A single isoleucine, set in a helix near the start of the chain, is where the heavy and light chains of this antibody Fv converge. It belongs to the target, a YdeI/OmpD-associated family protein from Reinekea, possibly just one domain of it. Every structure and binding outcome here is computed, not measured.

Target sequence: MKKKITTIEEYFTIGCGRCEKGSTPDCKVHTWAQELAMLRQIALSAGLVEELKWSQPCYTYQGTNIVIVSAFKQHAIMTFFKGSLLKDPENILHKPGPNSESGRVAKFTSVDDIKKYKNVLAGYIQEGIELVRAGKKVEKNTEKYVMPEELLVALESDPEFFEAFEQLTPGRQRSYFLHVSSAKQSKTRSTRALKIKPKVISGLGFNEYQKG

Starting heavy and light chains: VH: DVQLQESGPSLVKPSQTLSLTCSVTGDSVSSGVWSWIRKFPGNRLEYMGYVDYDGSTYYNPSLKSRISITRDTSKNQYYLDLNSVTTEDTATYYCANLGLSYWGQGTLVTVSA VL: DIVLTQSPATLSVTPGNSVSLSCRASQSLVDMLHWYQQKSHESPRLLIKYATTLMSGIPSRFSGSGSGTDFTLSINSVETEDFGMYFCQQPLNQLLTFGGGTKLEIK

Structure prediction before any mutation:
């Protein structure tokens, strides 16, 4: 059975527990330890509730996911789950993939960059909180399907998986959106999001099979 | 509630191996990250290392040639072995979780001829 | 290694007075610093997590402040049960380190 971290302290001290380098000095959490701690401080100072979700620190308001903090090999990120609804006047938010409807990411490689944008990030978080208070939801006006939160998190935590998913055609990507989102429980959606990696790496859609 | 208790010898001769056991109740050794810490005479605390939920270890670099932390999930115990001890290893040894929010009562180990 | 330097080494105080204990880090911890109390013949007790968060069951006369490299534990109106050793500790990376401690004793 795959063992996962169970506490926030484990994440920030020893690593996410998802990679073979977990609990070693080479874990990507250790690379960005100060940056992650600062992103955490920004989220908590905004009054969000800290929860461990998908083996990562997630920050919620009234049970709704607002931001998640993650480490990649190349950078630390803060992902805004309602990012498409934020005004982003500083233009620091990016789509995590070409078909992402809702999530947006801010990427950082230094403490100084996070300090520079500290008030901007706090304002974006407050904007996200106000969207929850107002009952605002992401609309699906131009794309037929929305990437499930569990799939977005799985892709962000695994650069090889994410790169392969981005190379899929839009139709192949949508087949995985449907497969993951059809599960009623978040735990099941997370399990499905992780299980599709080998097929995605092979460049296939969900209903396709290997050639040969 | 999580409880930890150290056990082992209180006296060890120089050059021998110091071996301690931590018995854990109220939680599973297989699902947590478990630490050893020691306190020297004069109140200096030193983190020694941990064993995690999949059996992987981290050791303080100052000890890594001499230290081993292992576990037995069937007994719900984890262990410290410190090889080639000297009088400078005389300390009170504690087991604790990674967050250092639950501590054993501590056991004094004296290293002397 | 992240070095934590506590001062003063010993602090004598009359019950009812307030005190502040200092912890300085050799590099920025952001807010990744914890405070412990250890009374004679007891194990360390976690008082404050992440510089400012008071643990459940700890009296409100205890508070923490600071970020980066300079941190302070404050005790308003010291009570007789507060005497003992106080340690700061950082969990920023896998090599957890402690300060040298401040002994709080009756004047």
């Amino acid at each position: 059975m795959k063992k996962k971290i169970t506490t926030i302290e484990e994440y920030f001290t020893i690593g996410c527990g998802r990679c073979e380098k977990g609990s070693t000095p080479d874990c990507k959490v250790h690379t960005w330890a100060q940056e992650l701690a600062m992103l955490r401080q920004i989220a908590l100072s905004a009054g969000l509730v800290e929860e461990l979700k998908w083996s990562q620190p997630c920050y919620t308001y009234q049970g709704t996911n607002i931001v998640i903090v993650s480490a990649f090999k190349q950078h630390a990120i803060m992902t805004f789950f309602k990012g498409s609804l934020l005004k982003d006047p500083e233009n620091i938010l990016h789509k995590p993939g070409p078909n992402s409807e809702s999530g947006r990411v801010a990427k950082f490689t230094s403490v100084d960059d996070i300090k520079k944008y500290k008030n901007v990030l706090a304002g974006y978080i407050q904007e996200g909180i106000e969207l929850v208070r107002a009952g605002k939801k992401v609309e699906k006006n131009t794309e037929k399907y929305v990437m499930p939160e569990e799939l977005l998190v799985a892709l962000e935590s695994d650069p090889e998986f994410f790169e392969a998913f981005e190379q899929l055609t839009p139709g192949r990507q949508r087949s995985y959106f449907l497969h993951v989102s059809s599960a009623k429980q978040s735990k099941t959606r997370s399990t499905r999001a992780l299980k599709i990696k080998p097929k995605v790496i092979s460049g296939l859609g969900f209903n396709e099979y290997q050639k040969g | 509630d999580v409880q930890l208790q150290e056990s082992g010898p209180s006296l060890v001769k120089p050059s021998q191996t110091l071996s301690l056991t931590c018995s854990v109740t109220g939680d599973s050794v297989s699902s947590g990250v478990w630490s050893w810490i020691r306190k020297f005479p004069g109140n200096r605390l030193e983190y020694m290392g941990y064993v995690d939920y999949d059996g992987s270890t981290y050791y303080n670099p100052s000890l890594k040639s001499r230290i081993s932390i292992t576990r037995d999930t069937s007994k719900n115990q984890y262990y410290l072995d410190l090889n080639s001890v000297t009088t400078e290893d005389t300390a009170t040894y504690y087991c604790a979780n990674l967050g250092l929010s639950y501590w054993g009562q501590g056991t004094l180990v004296t290293v002397s001829a | 290694d992240i070095v934590l330097t506590q001062s003063p080494a010993t602090l004598s105080v009359t019950p009812g007075n307030s005190v502040s204990l200092s912890c300085r880090a050799s590099q920025s911890l952001v807010d990744m610093l914890h405070w412990y109390q250890q009374k004679s013949h007891e194990s360390p007790r976690l008082l404050i997590k992440y510089a400012t968060t008071l643990m459940s069951g700890i009296p409100s006369r205890f508070s923490g402040s600071g970020s980066g490299t300079d941190f302070t534990l404050s005790i308003n109106s010291v009570e007789t049960e507060d005497f003992g050793m106080y340690f700061c500790q950082q969990p920023l990376n896998q090599l957890l380190t402690f300060g040298g401690g401040t002994k709080l004793e009756i004047k």

Binder residues carry H: or L: for their chain, while target residues, such as that isoleucine, I14, have no prefix. Numbering runs sequentially along each chain. Each trial modifies the best design so far, the current lead, and is compared with it.

Q: What happens with H:G32R in CDR-H1 and H:L98Y in CDR-H3?

A: The model finds this variant far less likely to bind, and both mutations are dropped. H:G32 only grazes E10, while H:L98 rests against E10, T13 and I14. The variant has no reliable pose to inspect. Both replacements are larger, so crowding against the helix is plausible, though neither can be blamed individually.

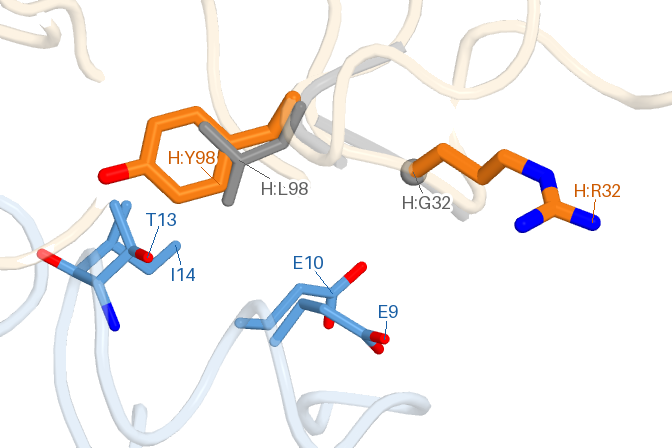
H:L98Y and H:G32R overlaid on the earlier pose near E10, T13 and I14, with old side chains gray, new ones orange and target residues blue. Only one of the repeated predictions is pictured each time, with dashes for its possible hydrogen bonds; a bond that most other predictions lack is treated as absent in the text.

Q: How about changing a tyrosine in each chain, with H:Y50N and L:Y50R?

A: The predicted chance of binding is about the same, so the current lead stays. In CDR-H2, H:Y50 covers I14 and hydrogen bonds to the S23 backbone, whereas asparagine makes no lasting contact. In CDR-L2, L:Y50 lies against R40, and arginine puts a like charge beside it. The salt bridge from framework residue L:K49 to E9 also goes. The contacts don't explain why this costs so little.

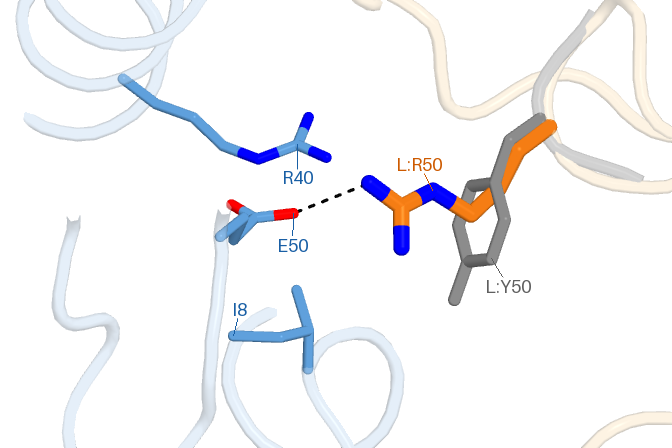
L:Y50R near I8, R40 and E50, with the old binder overlaid on the new pose.

Q: What does L:D31R do in CDR-L1?

A: By the model, binding becomes far less likely, and the aspartate is retained. L:D31 forms a salt bridge with R40, and with arginine the binder cannot be placed confidently. The likely reason is that a compact, complementary side chain gives way to a long one that R40 repels.

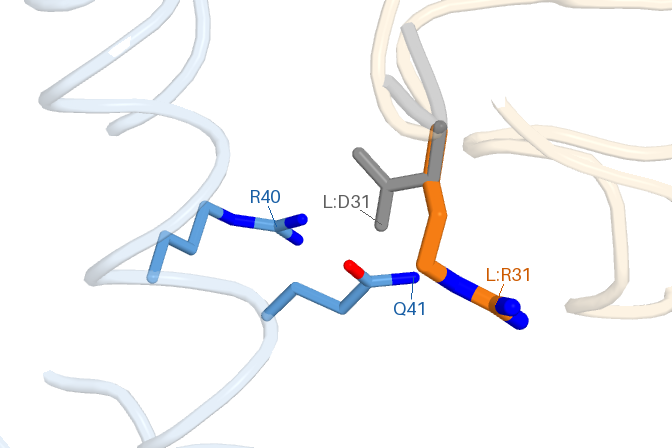
L:D31R overlaid on the earlier pose beside R40 and Q41.

Q: And H:Y53E, in CDR-H2?

A: This design is much less likely to bind, according to the model, and is discarded. The H:Y53 ring leans on K3 and I5, while the glutamate variant finds no dependable pose. An acid might seem a good partner for K3, but E10 is also nearby. Repulsion and the lost ring surface may both matter.

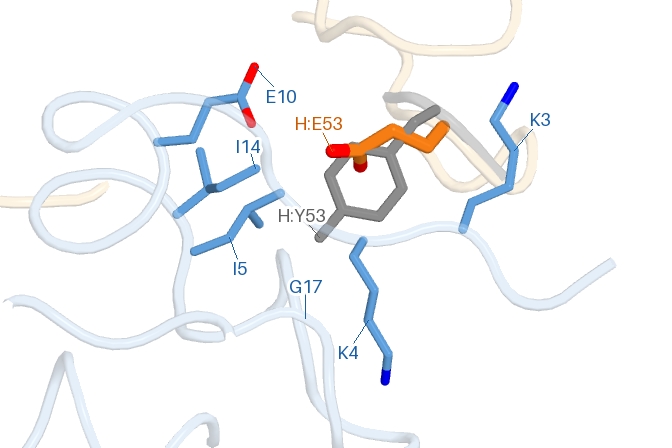
H:Y53E overlaid on the earlier pose among K3, K4, I5 and E10.

Q: One position along, what comes of H:D54E?

A: The model rates it more likely to bind, making it the current lead. H:D54 has no consistent partner, but H:E54 settles against K2. Glutamate carries the same charge on a side chain one carbon longer, which probably helps it reach the target's lysine-rich N-terminal loop. The modelled contact is packing rather than a salt bridge.

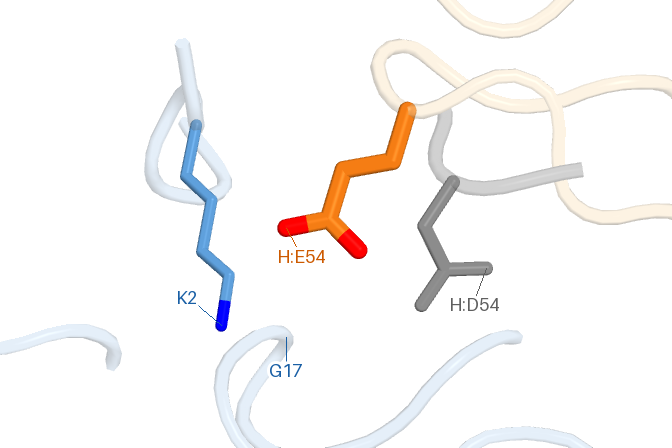
H:D54E with target residues K2 and G17.

Q: How does H:V33I fare in CDR-H1?

A: Binding is predicted to be less likely, so valine stays. Both side chains sit against E10 and I14, and the extra carbon finds no new partner. Meanwhile, H:E54 loses touch with K2. Valine may already fill this space, leaving a larger residue to nudge the neighboring loop.

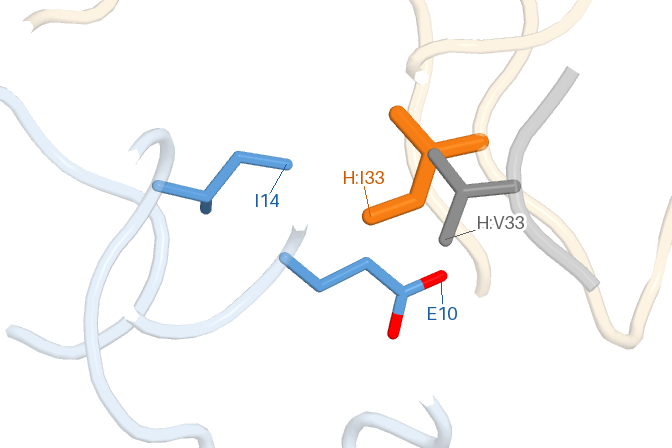
H:V33I against E10 and I14.

Q: What if H:V33I comes together with H:Y53I?

A: The pair is far less likely to bind in the model, and neither is kept. With no trustworthy pose, there is no telling what becomes of the H:V33 contacts with E10 and I14 or the H:Y53 contacts with K3 and I5. H:V33I alone does less harm, which suggests that a short, branched side chain at H:53 adds to the damage.

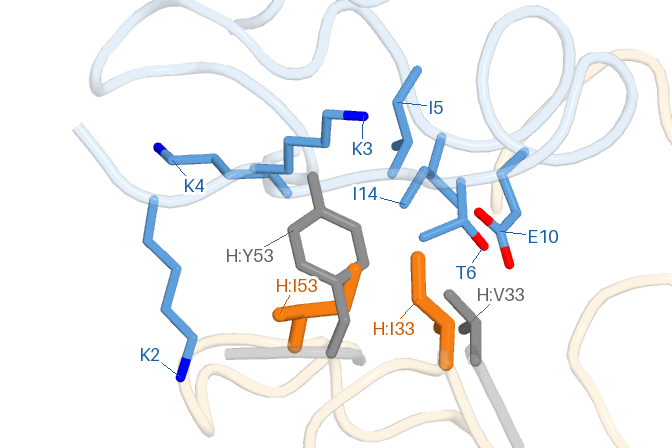
H:Y53I and H:V33I near K3, I5, E10 and I14.

Q: What about H:Y53L with L:Y50F?

A: The modelled likelihood of binding falls steeply, and the current lead stands. The tyrosines lie against K3 and I5 on the heavy side and R40 on the light side, but the variant's placement is uncertain. Phenylalanine keeps the ring, while leucine gives up both ring and hydroxyl. That makes H:Y53L the stronger suspect, although this trial cannot separate them.

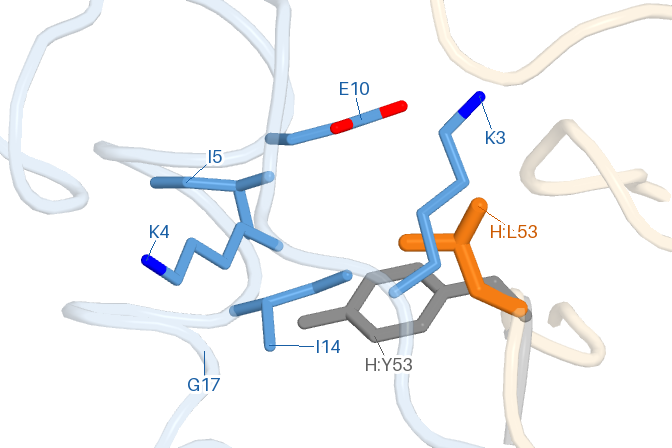
H:Y53L overlaid on the earlier pose near K3, I5 and E10.

Q: What follows from H:Y53D plus L:Q94H in CDR-L3?

A: The model judges the variant far less likely to bind, so both are set aside. L:Q94 hydrogen bonds to the S23 backbone and rests on H30, an arrangement a stiffer histidine may not reproduce. Aspartate at H:53 removes the ring from K3 and I5 and brings an acid near E10. Without a convincing pose, either explanation remains a guess.

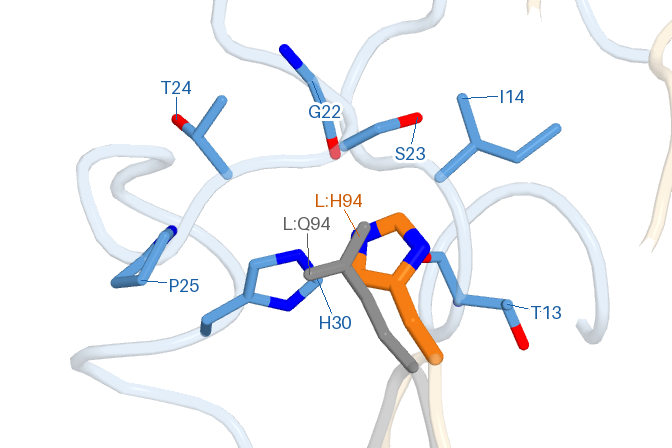
L:Q94H overlaid on the earlier pose near T13, S23 and H30.

Q: How do the lysines of H:Y53K and L:L96K work out?

A: Together they make the design more likely to bind, by the model, and it becomes the current lead. Where tyrosine leaned on K3 and I5, H:K53 hydrogen bonds to T6 and the K4 backbone and forms a salt bridge with E10. Its long, positive side chain appears well matched to these oxygens. In CDR-L3, L:L96 only brushes T13, but L:K96 both presses against it and hydrogen bonds to it. L:Q94 also gains contact with T13.

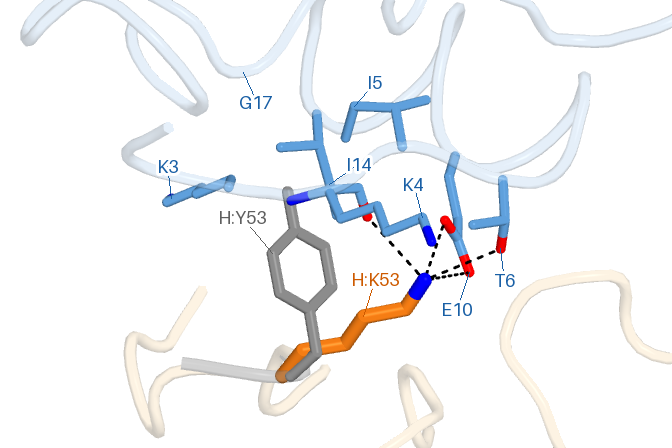
H:Y53K among K3, K4, I5, T6 and E10.

Q: What happens when L:K96L restores the leucine?

A: The reversion is less likely to bind, the model says, so lysine stays. Leucine cannot donate the hydrogen bond to T13 and scarcely reaches it. The heavy chain shifts too: H:Y50 lets go of T13 and S23, and H:K53 of the K4 backbone. New contacts, including H:E54 with that backbone and H:S56 with K3, evidently don't compensate. This isolates a predicted benefit from L:K96.

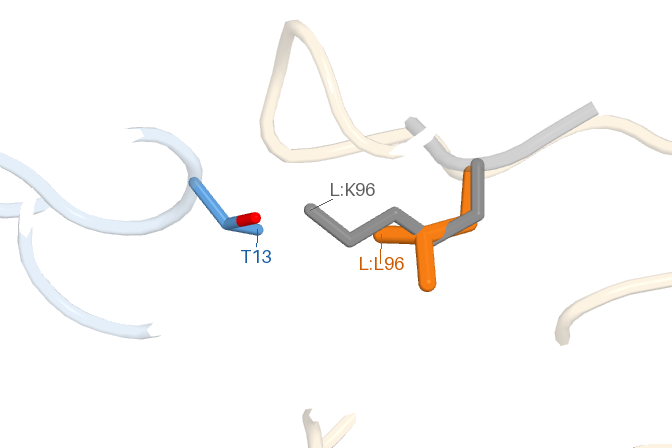
L:K96L beside T13.

Q: What is the effect of H:D52F in CDR-H2 with L:L92Q in CDR-L3?

A: Predicted binding becomes much less likely, and neither carries forward. In the current lead, H:D52 forms a salt bridge with K3. Phenylalanine replaces it with packing across K3, K4, I5 and I14, while H:Y50 loses T13 and S23. L:Q92 still rests on A33, as leucine does, and L:D31 regains a salt bridge with R40. Broader contact may be a poor trade for the K3 charge pair, though the glutamine could share the blame.

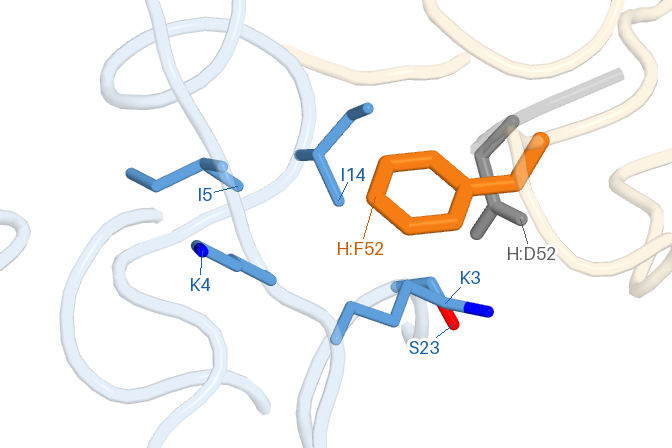
H:D52F near K3, K4, I5, I14 and S23.

Q: What about H:K53S alongside L:M32V in CDR-L1?

A: This variant is far less likely to bind, by the model, and is rejected. Serine loses the lysine's links to K4, T6 and E10 and merely grazes K3. Valine only skims A37, where methionine nestles against both F12 and A37. H:D52 picks up a hydrogen bond to S23, but H:Y50 and L:Q94 lose theirs. Both replacements look too short, although their separate costs are unknown.

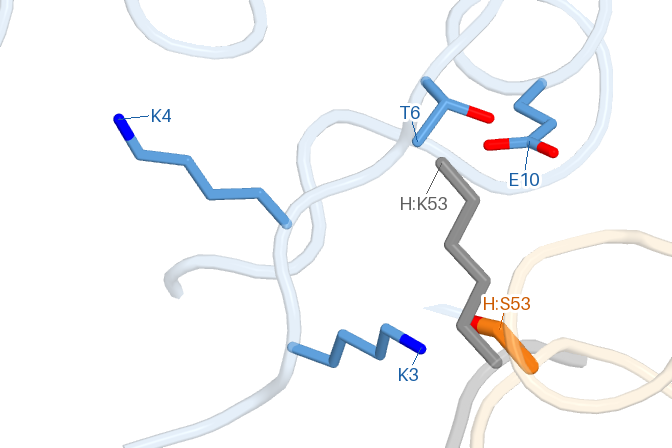
H:K53S with K3, K4, T6 and E10.

Q: What do H:S56D in CDR-H2 and L:S28E in CDR-L1 do?

A: The model makes this design more likely to bind, and it takes over as the current lead. H:S56 hardly reaches K3, whereas H:D56 forms a salt bridge with it. L:E28 keeps the serine's backbone hydrogen bond to Q34, adds packing against Q34 and V111, and pairs with K115. H:E54 gains a hydrogen bond to the K4 backbone as H:Y50 loses one to S23. Each new acid meets a lysine, so both may contribute.

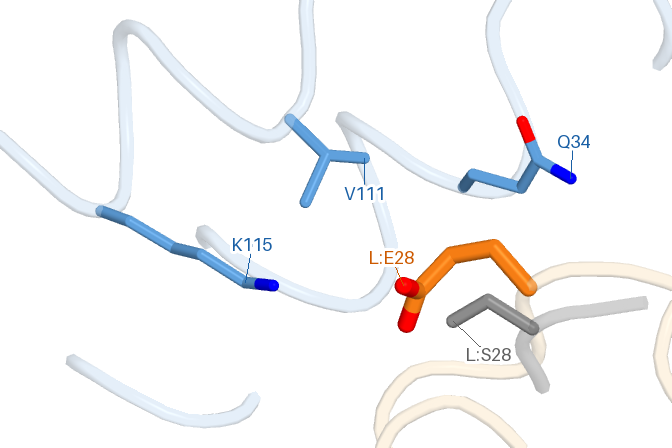
L:S28E with Q34, V111 and K115.

Q: How does the design respond to L:D31G?

A: Its computed chance of binding drops sharply, so aspartate remains. In the current lead, L:D31 rests against Q41 without the earlier R40 salt bridge, and glycine leaves only a glancing touch. L:E28 also slips off V111, and H:L98 off E9. Glycine may loosen CDR-L1. Since arginine also fares badly here, the position seems to suit a compact acid.

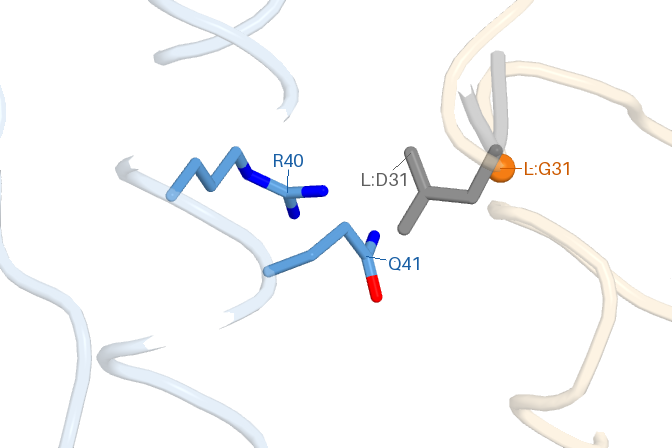
L:D31G near R40 and Q41.

Q: What comes of the adjacent CDR-L3 mutations L:L92A and L:N93L?

A: The model considers the result less likely to bind, and both are dropped. L:L92 lies against A33 and Q34, while alanine only brushes F12 and A33. L:N93 makes faint contact with F12, T13 and H30, and leucine retains just a trace with T13. L:E28 loses V111 as well. The packing given up at L:92 is apparently not recovered next door.

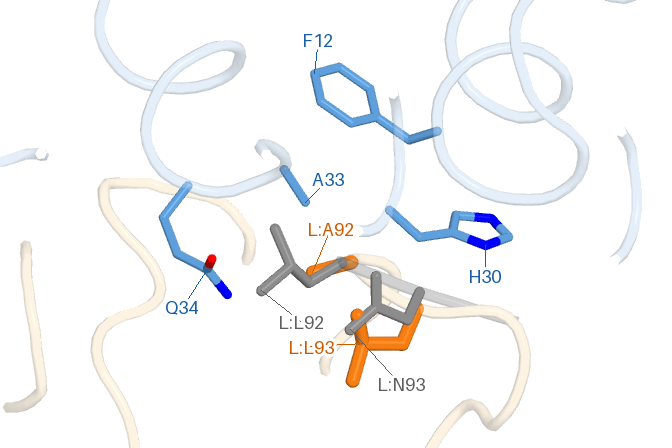
L:L92A and L:N93L near F12, H30, A33 and Q34.

The best design overall carries H:Y53K, H:D54E, H:S56D, L:S28E and L:L96K. By the model, it is far more likely to bind than the starting antibody, and its interface is predicted with confidence.

Final heavy and light chains: VH: DVQLQESGPSLVKPSQTLSLTCSVTGDSVSSGVWSWIRKFPGNRLEYMGYVDKEGDTYYNPSLKSRISITRDTSKNQYYLDLNSVTTEDTATYYCANLGLSYWGQGTLVTVSA VL: DIVLTQSPATLSVTPGNSVSLSCRASQELVDMLHWYQQKSHESPRLLIKYATTLMSGIPSRFSGSGSGTDFTLSINSVETEDFGMYFCQQPLNQLKTFGGGTKLEIK

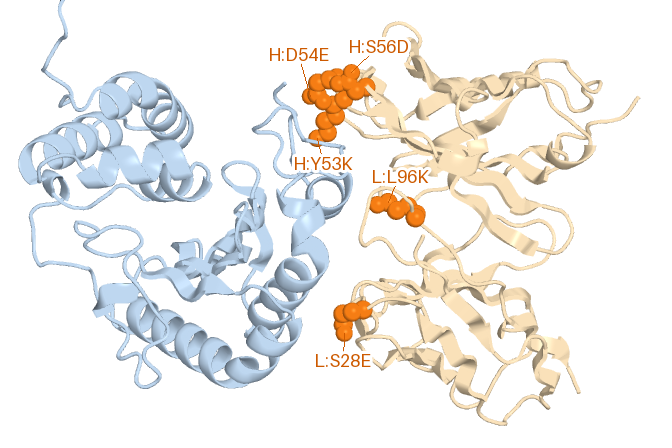
The final complex, with the target pale blue, the binder pale orange and side chains that differ from the start as orange spheres.

For this target, the predictions favor a snug center surrounded by matched charges. H:V33, H:Y50 and H:L98 cover the helix around E10, T13 and I14, with valine preferred over isoleucine at H:33. T13 suits a long hydrogen bond donor at L:96, while L:Q94 holds S23 and H30. L:V30, L:M32 and L:L92 supply hydrophobic packing around F12, A33 and A37.

Toward the edges, the favored designs put acids at H:52, H:54 and H:56 along the N-terminal lysines, with a lysine at H:53 reaching T6 and E10. On the light chain they have glutamate at L:28 for K115 and aspartate at L:31 near R40 and Q41. The predictions argue against acidic, short or purely aliphatic residues at H:53, arginine or glycine at L:31, extra bulk against the central helix, and trimming L:M32 or L:L92, though several of these cautions rest on paired mutations.